Side-chain changes in a minibinder designed against a Roseivirga DinB family protein

The starting design was a 64-residue minibinder with one helix and three strands, which lay against its target, a DinB family protein from Roseivirga, mainly through the strands and loops. All structures and binding effects described here are computational estimates that only experiments could confirm.

Target sequence: MKVRSEDFVNQSIHRLNDILSHVEALTQDLSYEELNTQEAAGKWSILQCLKHLSLANGIYVENIEKAFKKYPQQKDEVFSGHWKGNWFTSMITPKESGEIKNTMKTMKSMDPEKALDAQETIDEFFRIHRAFIGLMDQSRNYSLNKVKVPTALGPLVKLRLGDAFRFLLGHTERHLLQIKRIRSAVA

Starting design: MITAKELIDEIEKEYGVKFEELPDDDDDGSIEYAAPYPLDNDIYIVFVIVVWDDDSFTFVSALV

In silico complex, binder last:
Amino acid sequence: MKVRSEDFVNQSIHRLNDILSHVEALTQDLSYEELNTQEAAGKWSILQCLKHLSLANGIYVENIEKAFKKYPQQKDEVFSGHWKGNWFTSMITPKESGEIKNTMKTMKSMDPEKALDAQETIDEFFRIHRAFIGLMDQSRNYSLNKVKVPTALGPLVKLRLGDAFRFLLGHTERHLLQIKRIRSAVA
Amino acid sequence: MITAKELIDEIEKEYGVKFEELPDDDDDGSIEYAAPYPLDNDIYIVFVIVVWDDDSFTFVSALV
Repeated sequence: MKVRSEDFVNQSIHRLNDILSHVEALTQDLSYEELNTQEAAGKWSILQCLKHLSLANGIYVENIEKAFKKYPQQKDEVFSGHWKGNWFTSMITPKESGEIKNTMKTMKSMDPEKALDAQETIDEFFRIHRAFIGLMDQSRNYSLNKVKVPTALGPLVKLRLGDAFRFLLGHTERHLLQIKRIRSAVA
Repeated sequence: MITAKELIDEIEKEYGVKFEELPDDDDDGSIEYAAPYPLDNDIYIVFVIVVWDDDSFTFVSALV
């Protein structure tokens, strides 16, 4: 993909603000019991989706803040998405088949039976993602192509700054769809 | 001592996944291999193996 950097940042901020408005609307009238209710046995609750997003996306907030201290404020006029960024973004996009390929052995993950504090979880989600909007606005002073941001996989796996935004937006949108589905089941 | 190829082969066999080579944008001579492993329709584990120019490697994973 190739887009004007200014347009890309504007669109990214609009998308994240829209996601946050949807999360607020989907959660504000649910009880704490409903927010902690799993969609089904072994599946996540709405709060677990929000907690996961805060943990995963929060790593990017910290890493981008550090990157802004290291890189020159030298913006590019055009952002060009990299193939690695395309791979990560496409991985989280629903496919037509939608099928689980192979689950013969389950890796350890978050405990889906663990109840979470609703107010704490919701407040942290909004804190993290509002901070991210601020970083997207600050990114106007930086190269979306040349600034490299470590991923949640650790310091050795990096994305271009613009690709980190693409991944975060797609990742958060996918779990927003999950939240919408859970709400329909538990509300 | 296990090689990156042997680790890739073992994970592909164990989890039924296929690693893809990802071009690295950093010009450090490394090669990244990545594979998604779905836990369900909503949640994935991503495996990544970074092979360095001295043939050492680093294995990492994350929940997505």

Binder Leu22, Pro36 and Val46 gathered around target Trp87, while binder Val48, Val60 and Ala62 covered target Leu153. Binder Asp25 formed salt bridges with target Lys148 and Arg160, and binder Asp40 and Asp42 paired with target Lys43 and Arg181, respectively. Each round was compared with the working design, the best one up to that point.

Round 1 changed tyrosine 15 to tryptophan and isoleucine 43 to leucine, and the calculation disfavored the pair. In the binder's helix, Tyr15 had rested against target Lys105 and Met107, while Ile43 in the second strand had met target Trp44. The variant could not be placed reliably, so neither change could be singled out.

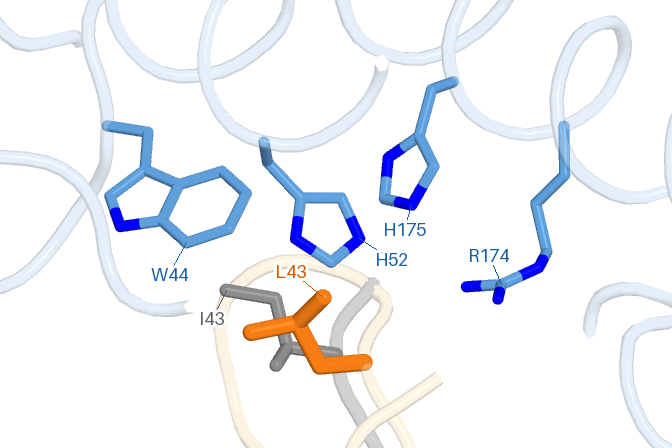
Isoleucine 43 to leucine near target Trp44, His52, Arg174 and His175, with the old side chain gray, the new one orange and target residues blue. Each close-up shows one of several predicted models, with close polar atoms joined by dashes; a bond that most other predictions lack is treated as absent in the text.

In round 2, glutamate 32 to glutamine and serine 61 to histidine gave a better predicted binder. On the first strand, binder Gln32 exchanged a salt bridge with target Lys84 for hydrogen bonds to that lysine and to the backbone of target Leu156. An amide can donate as well as accept hydrogen bonds, which may have suited this site. Binder His61, like the serine, only grazed target Leu153. Both changes were kept.

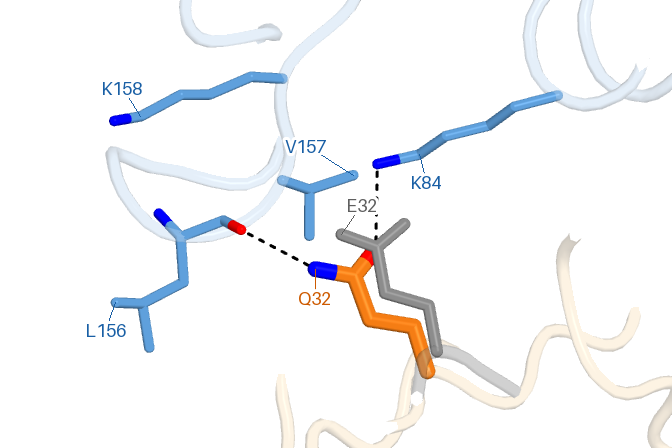
Glutamate 32 to glutamine beside target Lys84, Leu156, Val157 and Lys158.

Round 3 combined tyrosine 15 to histidine with alanine 62 to leucine, and computed binding went down. Binder His15 met target Met104 instead of Met107. Leu62, on the binder's third strand, reached target Ala152 as well as Leu153, but binder Leu39, Val48 and Leu63 lost hydrophobic contacts, suggesting that the surrounding fit had loosened.

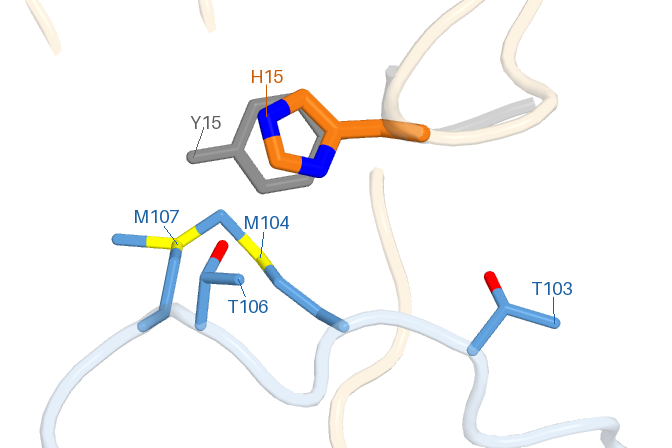
Tyrosine 15 to histidine near target Met104 and Met107.

With valine 50 to methionine and leucine 63 to threonine, round 4 produced a poorer predicted binder. Binder Met50 settled against target Leu156, but the smaller, more polar Thr63 met target Met110 in place of Trp44 and His52. The binder also shifted, separating its Leu22 from target Phe88. The new contacts apparently did not make up for the lost packing.

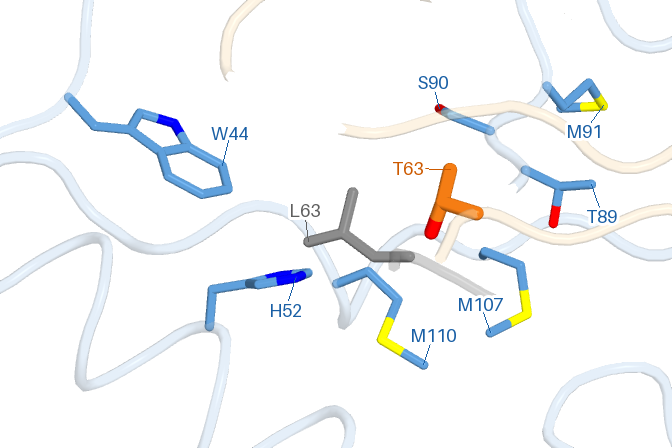
Leucine 63 to threonine near target Trp44, His52 and Met110.

Round 5 changed asparagine 41 to lysine, which the calculation favored. This binder loop position left target Ile100 and came close to the like charge of target Arg181, while binder Tyr15 lost touch with target Met107. These contacts did not explain the gain. Lys41 entered the working design.

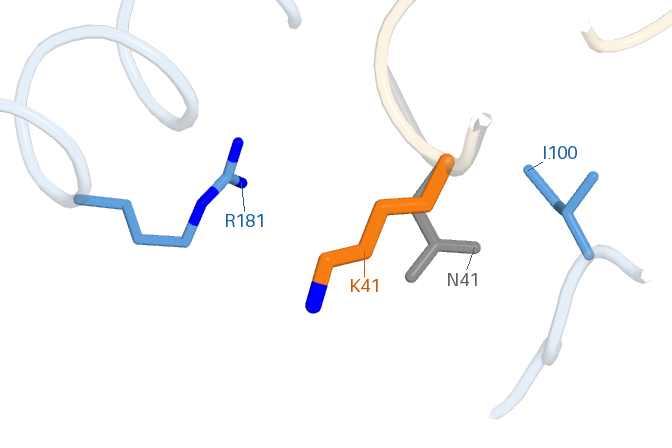
Asparagine 41 to lysine with target Ile100 and Arg181.

In round 6, aspartate 42 to glutamate and valine 64 to arginine sent computed binding sharply down. Binder Asp42 had paired with target Arg181, and the terminal Val64 had lain against target Ile92. No dependable pose emerged. A long, charged arginine at a hydrophobic contact was a plausible cause, although it was not tested alone.

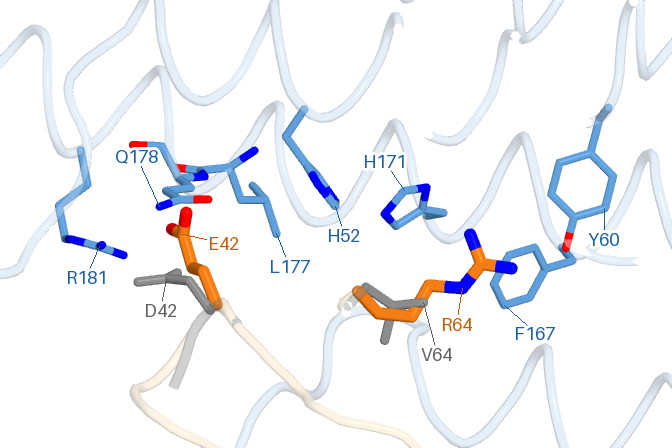
Valine 64 to arginine and aspartate 42 to glutamate, laid onto the earlier design's pose, near target Phe167, His171, Gln178 and Arg181.

Round 7 changed aspartate 24 to phenylalanine, leucine 39 to tryptophan and aspartate 40 to glutamate, and the variant was expected to be a much weaker binder. Binder Asp24 had only brushed target His82, but Leu39 had contacted target Met110 and Asp40 had paired with target Lys43. All three replacements were larger and may have been hard to accommodate, though the uncertain pose left the cause open.

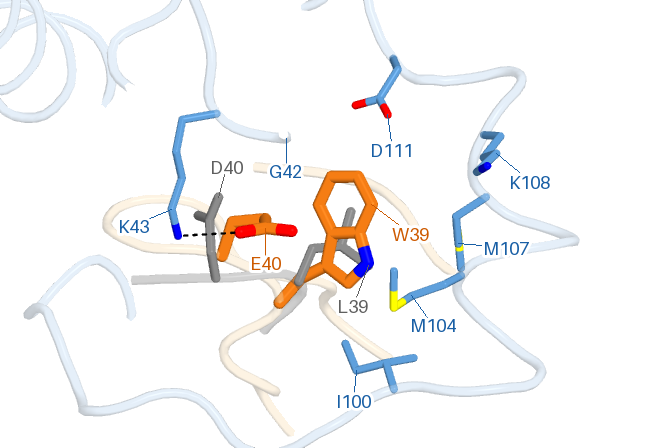
Leucine 39 to tryptophan and aspartate 40 to glutamate near target Lys43, Met104 and Met107.

For round 8, alanine 34 to glycine was paired with isoleucine 43 to valine, and computed binding went up. Binder Gly34 retained little of the alanine's contact with target Trp87. Binder Val43, however, kept target Trp44 and added Met110, and binder Ala62 gained target Ala152. Smaller residues may have let the strands sit closer. Both changes were carried forward.

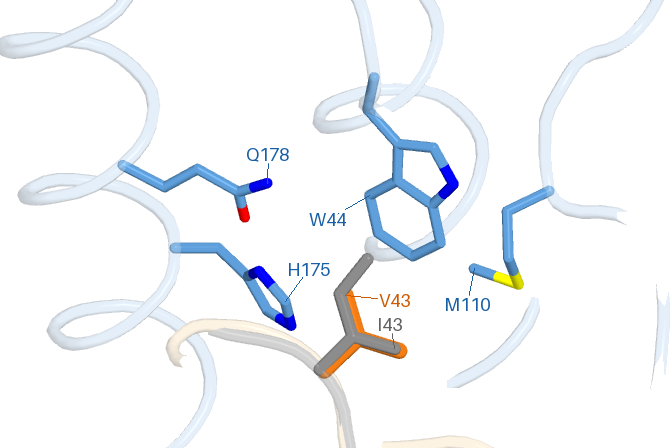
Isoleucine 43 to valine beside target Trp44 and Met110.

Round 9, leucine 39 to phenylalanine, was disfavored by the calculation. The leucine, at the end of the binder's first strand, had by then only skimmed target Met110, whereas the ring lay against target Met104. Binder Asp42 and Tyr44 also gained contacts, so the interface offered no clear reason for the decline.

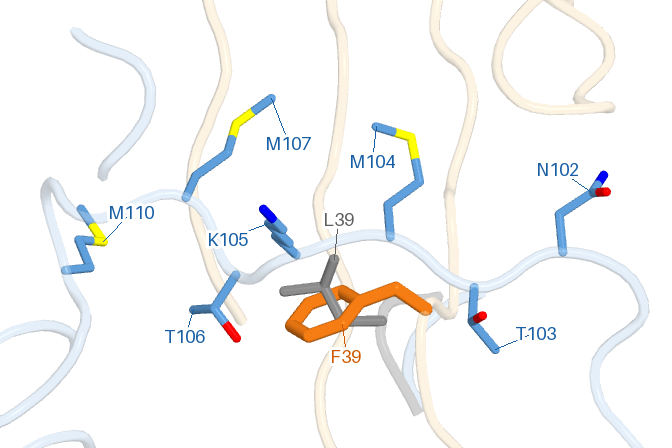
Leucine 39 to phenylalanine near target Met104, Met107 and Met110.

In round 10, glutamate 14 to leucine left computed binding essentially unchanged. Neither side chain at this position in the binder's helix engaged the target consistently, which probably explained the indifference. Glu14 was retained.

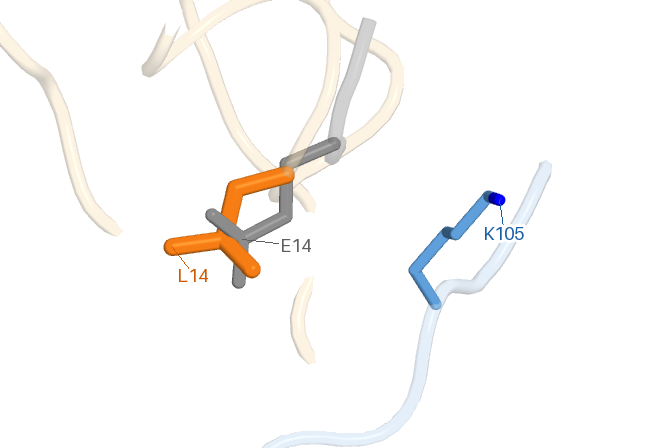
Glutamate 14 to leucine near target Lys105.

Round 11 changed aspartate 25 to asparagine and lysine 41 to aspartate, yielding a poorer predicted binder. Binder Asp25 had lain against target His82 and formed salt bridges with target Lys148 and Arg160, but the neutral Asn25 held no lasting contact. Binder Asp41 left target Arg181 and only brushed target Lys95 and Ser97. Losing the charge at position 25 was a likely contributor, though both changes were in play.

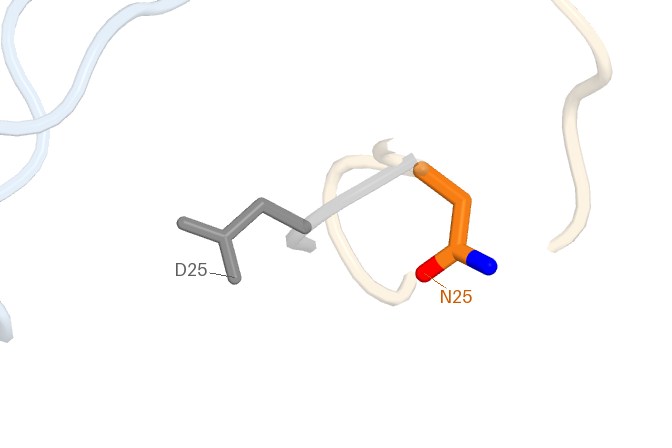
Aspartate 25 to asparagine, with the old binder laid onto the new pose and no target residue close enough to be drawn.

Round 12 changed aspartate 25 to glutamate, and computed binding fell. Binder Glu25 kept target His82 and the salt bridge with Arg160 but lost target Lys148, and binder Leu22, Ala62 and Val64 also gave up contacts. Since the charge was preserved, this loop position appeared to need the shorter reach of aspartate as well.

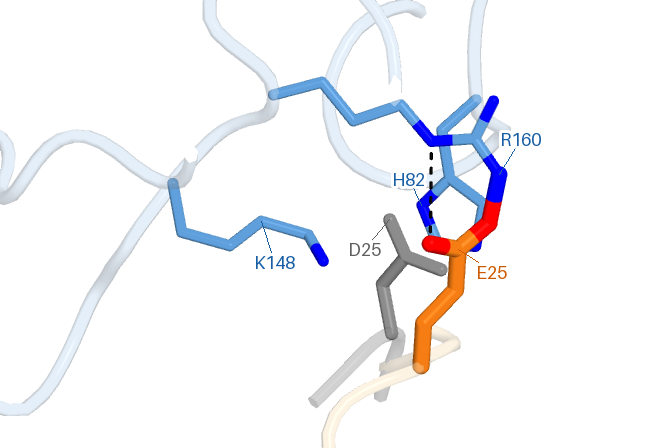
Aspartate 25 to glutamate with target His82, Lys148 and Arg160.

In round 13, valine 46 to tyrosine gave a design expected to bind more weakly. Val46, on the binder's second strand, had fitted against target Trp87 and Met91. The tyrosine kept Trp87, reached target Phe88 and hydrogen bonded to its backbone, but lost Met91. Binder Leu22 also parted from Phe88, and binder Pro36 moved from Met91 to target Ile92. The large ring seemed to displace its neighbors from their partners.

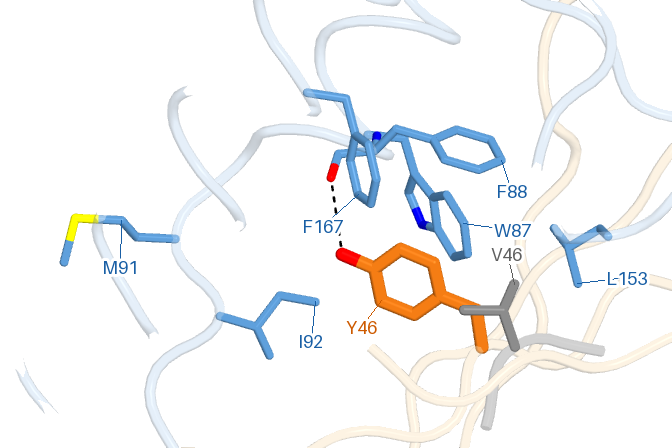
Valine 46 to tyrosine among target Trp87, Phe88, Met91 and Ile92.

Round 14 brought together glutamate 20 to valine, tyrosine 44 to serine and isoleucine 49 to valine, a set favored by the calculation. Binder Val20 made a hydrophobic contact with target Trp87, which the glutamate had by then only grazed. Binder Ser44 hydrogen bonded to target Arg174, where the tyrosine had simply leaned on it. Binder position 49 stayed clear of the target. Either new interaction may have outweighed contacts lost by binder Ala62 and Val64, and all three changes were adopted.

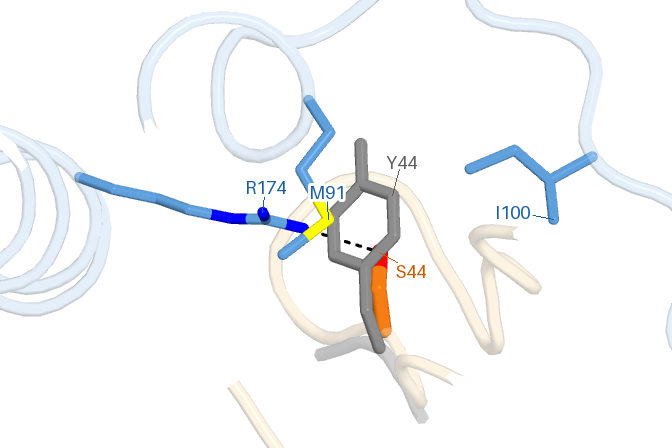
Tyrosine 44 to serine near target Met91, Ile100 and Arg174.

In round 15, tyrosine 37 to alanine and histidine 61 to tryptophan made a far poorer predicted binder. Binder Ala37 could not replace the tyrosine's hydrogen bond to target Thr103, and Trp61 remained as marginal to target Leu153 as the histidine had been. Binder Leu22 also lost target Phe88. Removing the tyrosine may have mattered, but its effect was not separated from that of the bulkier residue 61.

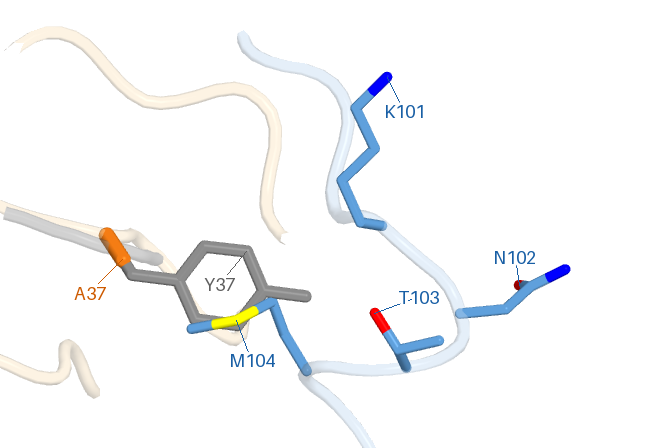
Tyrosine 37 to alanine near target Thr103 and Met104.

Round 16 changed lysine 41 to glutamate and aspartate 42 to tyrosine, and the result was expected to be a stronger binder. Binder Glu41 turned a like-charge encounter with target Arg181 into a salt bridge, and binder Asp40 gained one with the same arginine. Tyr42 gave up the aspartate's salt bridge but escaped the nearby charge of target Glu39. It kept a backbone hydrogen bond to target Arg174 and spread across target Pro94, Arg174, Leu177, Gln178 and Arg181. The loop appeared to benefit from sharing out charge pairing and packing, and both changes were kept.

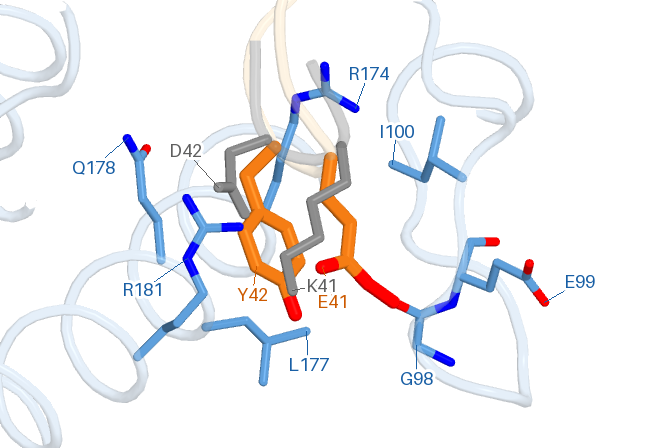
Aspartate 42 to tyrosine and lysine 41 to glutamate beside target Arg174, Leu177, Gln178 and Arg181.

The round 16 design was the best overall, a far better predicted binder than the start, with a confidently modelled interface. It differed from the start at binder Val20, Gln32, Gly34, Glu41, Tyr42, Val43, Ser44, Val49 and His61.

Final design: MITAKELIDEIEKEYGVKFVELPDDDDDGSIQYGAPYPLDEYVSIVFVVVVWDDDSFTFVHALV

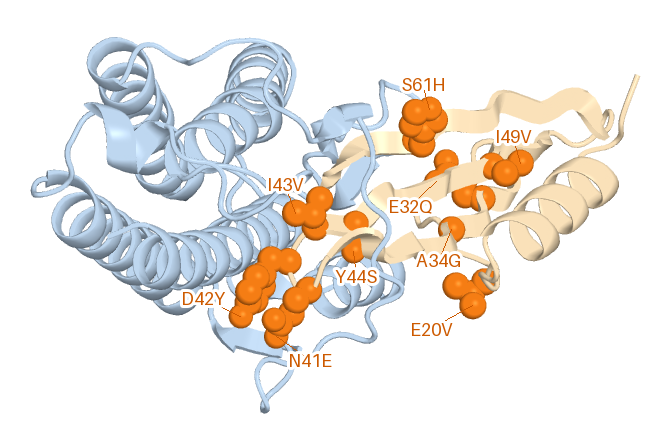
The whole final complex, with the target pale blue, the binder pale orange and side chains that differ from the start as orange spheres.

Against this target, the predictions favored a hydrophobic center of modestly sized side chains. Binder Val20, Leu22, Pro36 and Val46 surrounded target Trp87, binder Val48, Val60 and Ala62 covered target Leu153, and binder Val43 and Leu63 met target Trp44. Around this center they favored a short acid at binder position 25 for target Lys148 and Arg160, and Asp40 and Glu41 for target Arg181, with an aromatic ring beside them at position 42. Neutral hydrogen-bonding side chains at binder positions 32 and 44 complemented target Lys84 and Arg174. Most of these gains came in combinations, so individual contributions remained inferences.

The calculations argued against aromatic bulk at binder positions 39 and 46 and against lengthening Asp25. More tentatively, because other changes accompanied them, they disfavored neutralizing Asp25, truncating Tyr37, enlarging Ala62, and putting polar or charged side chains in place of Leu63 or Val64. An added contact was a poor guide to computed binding when neighboring residues lost theirs.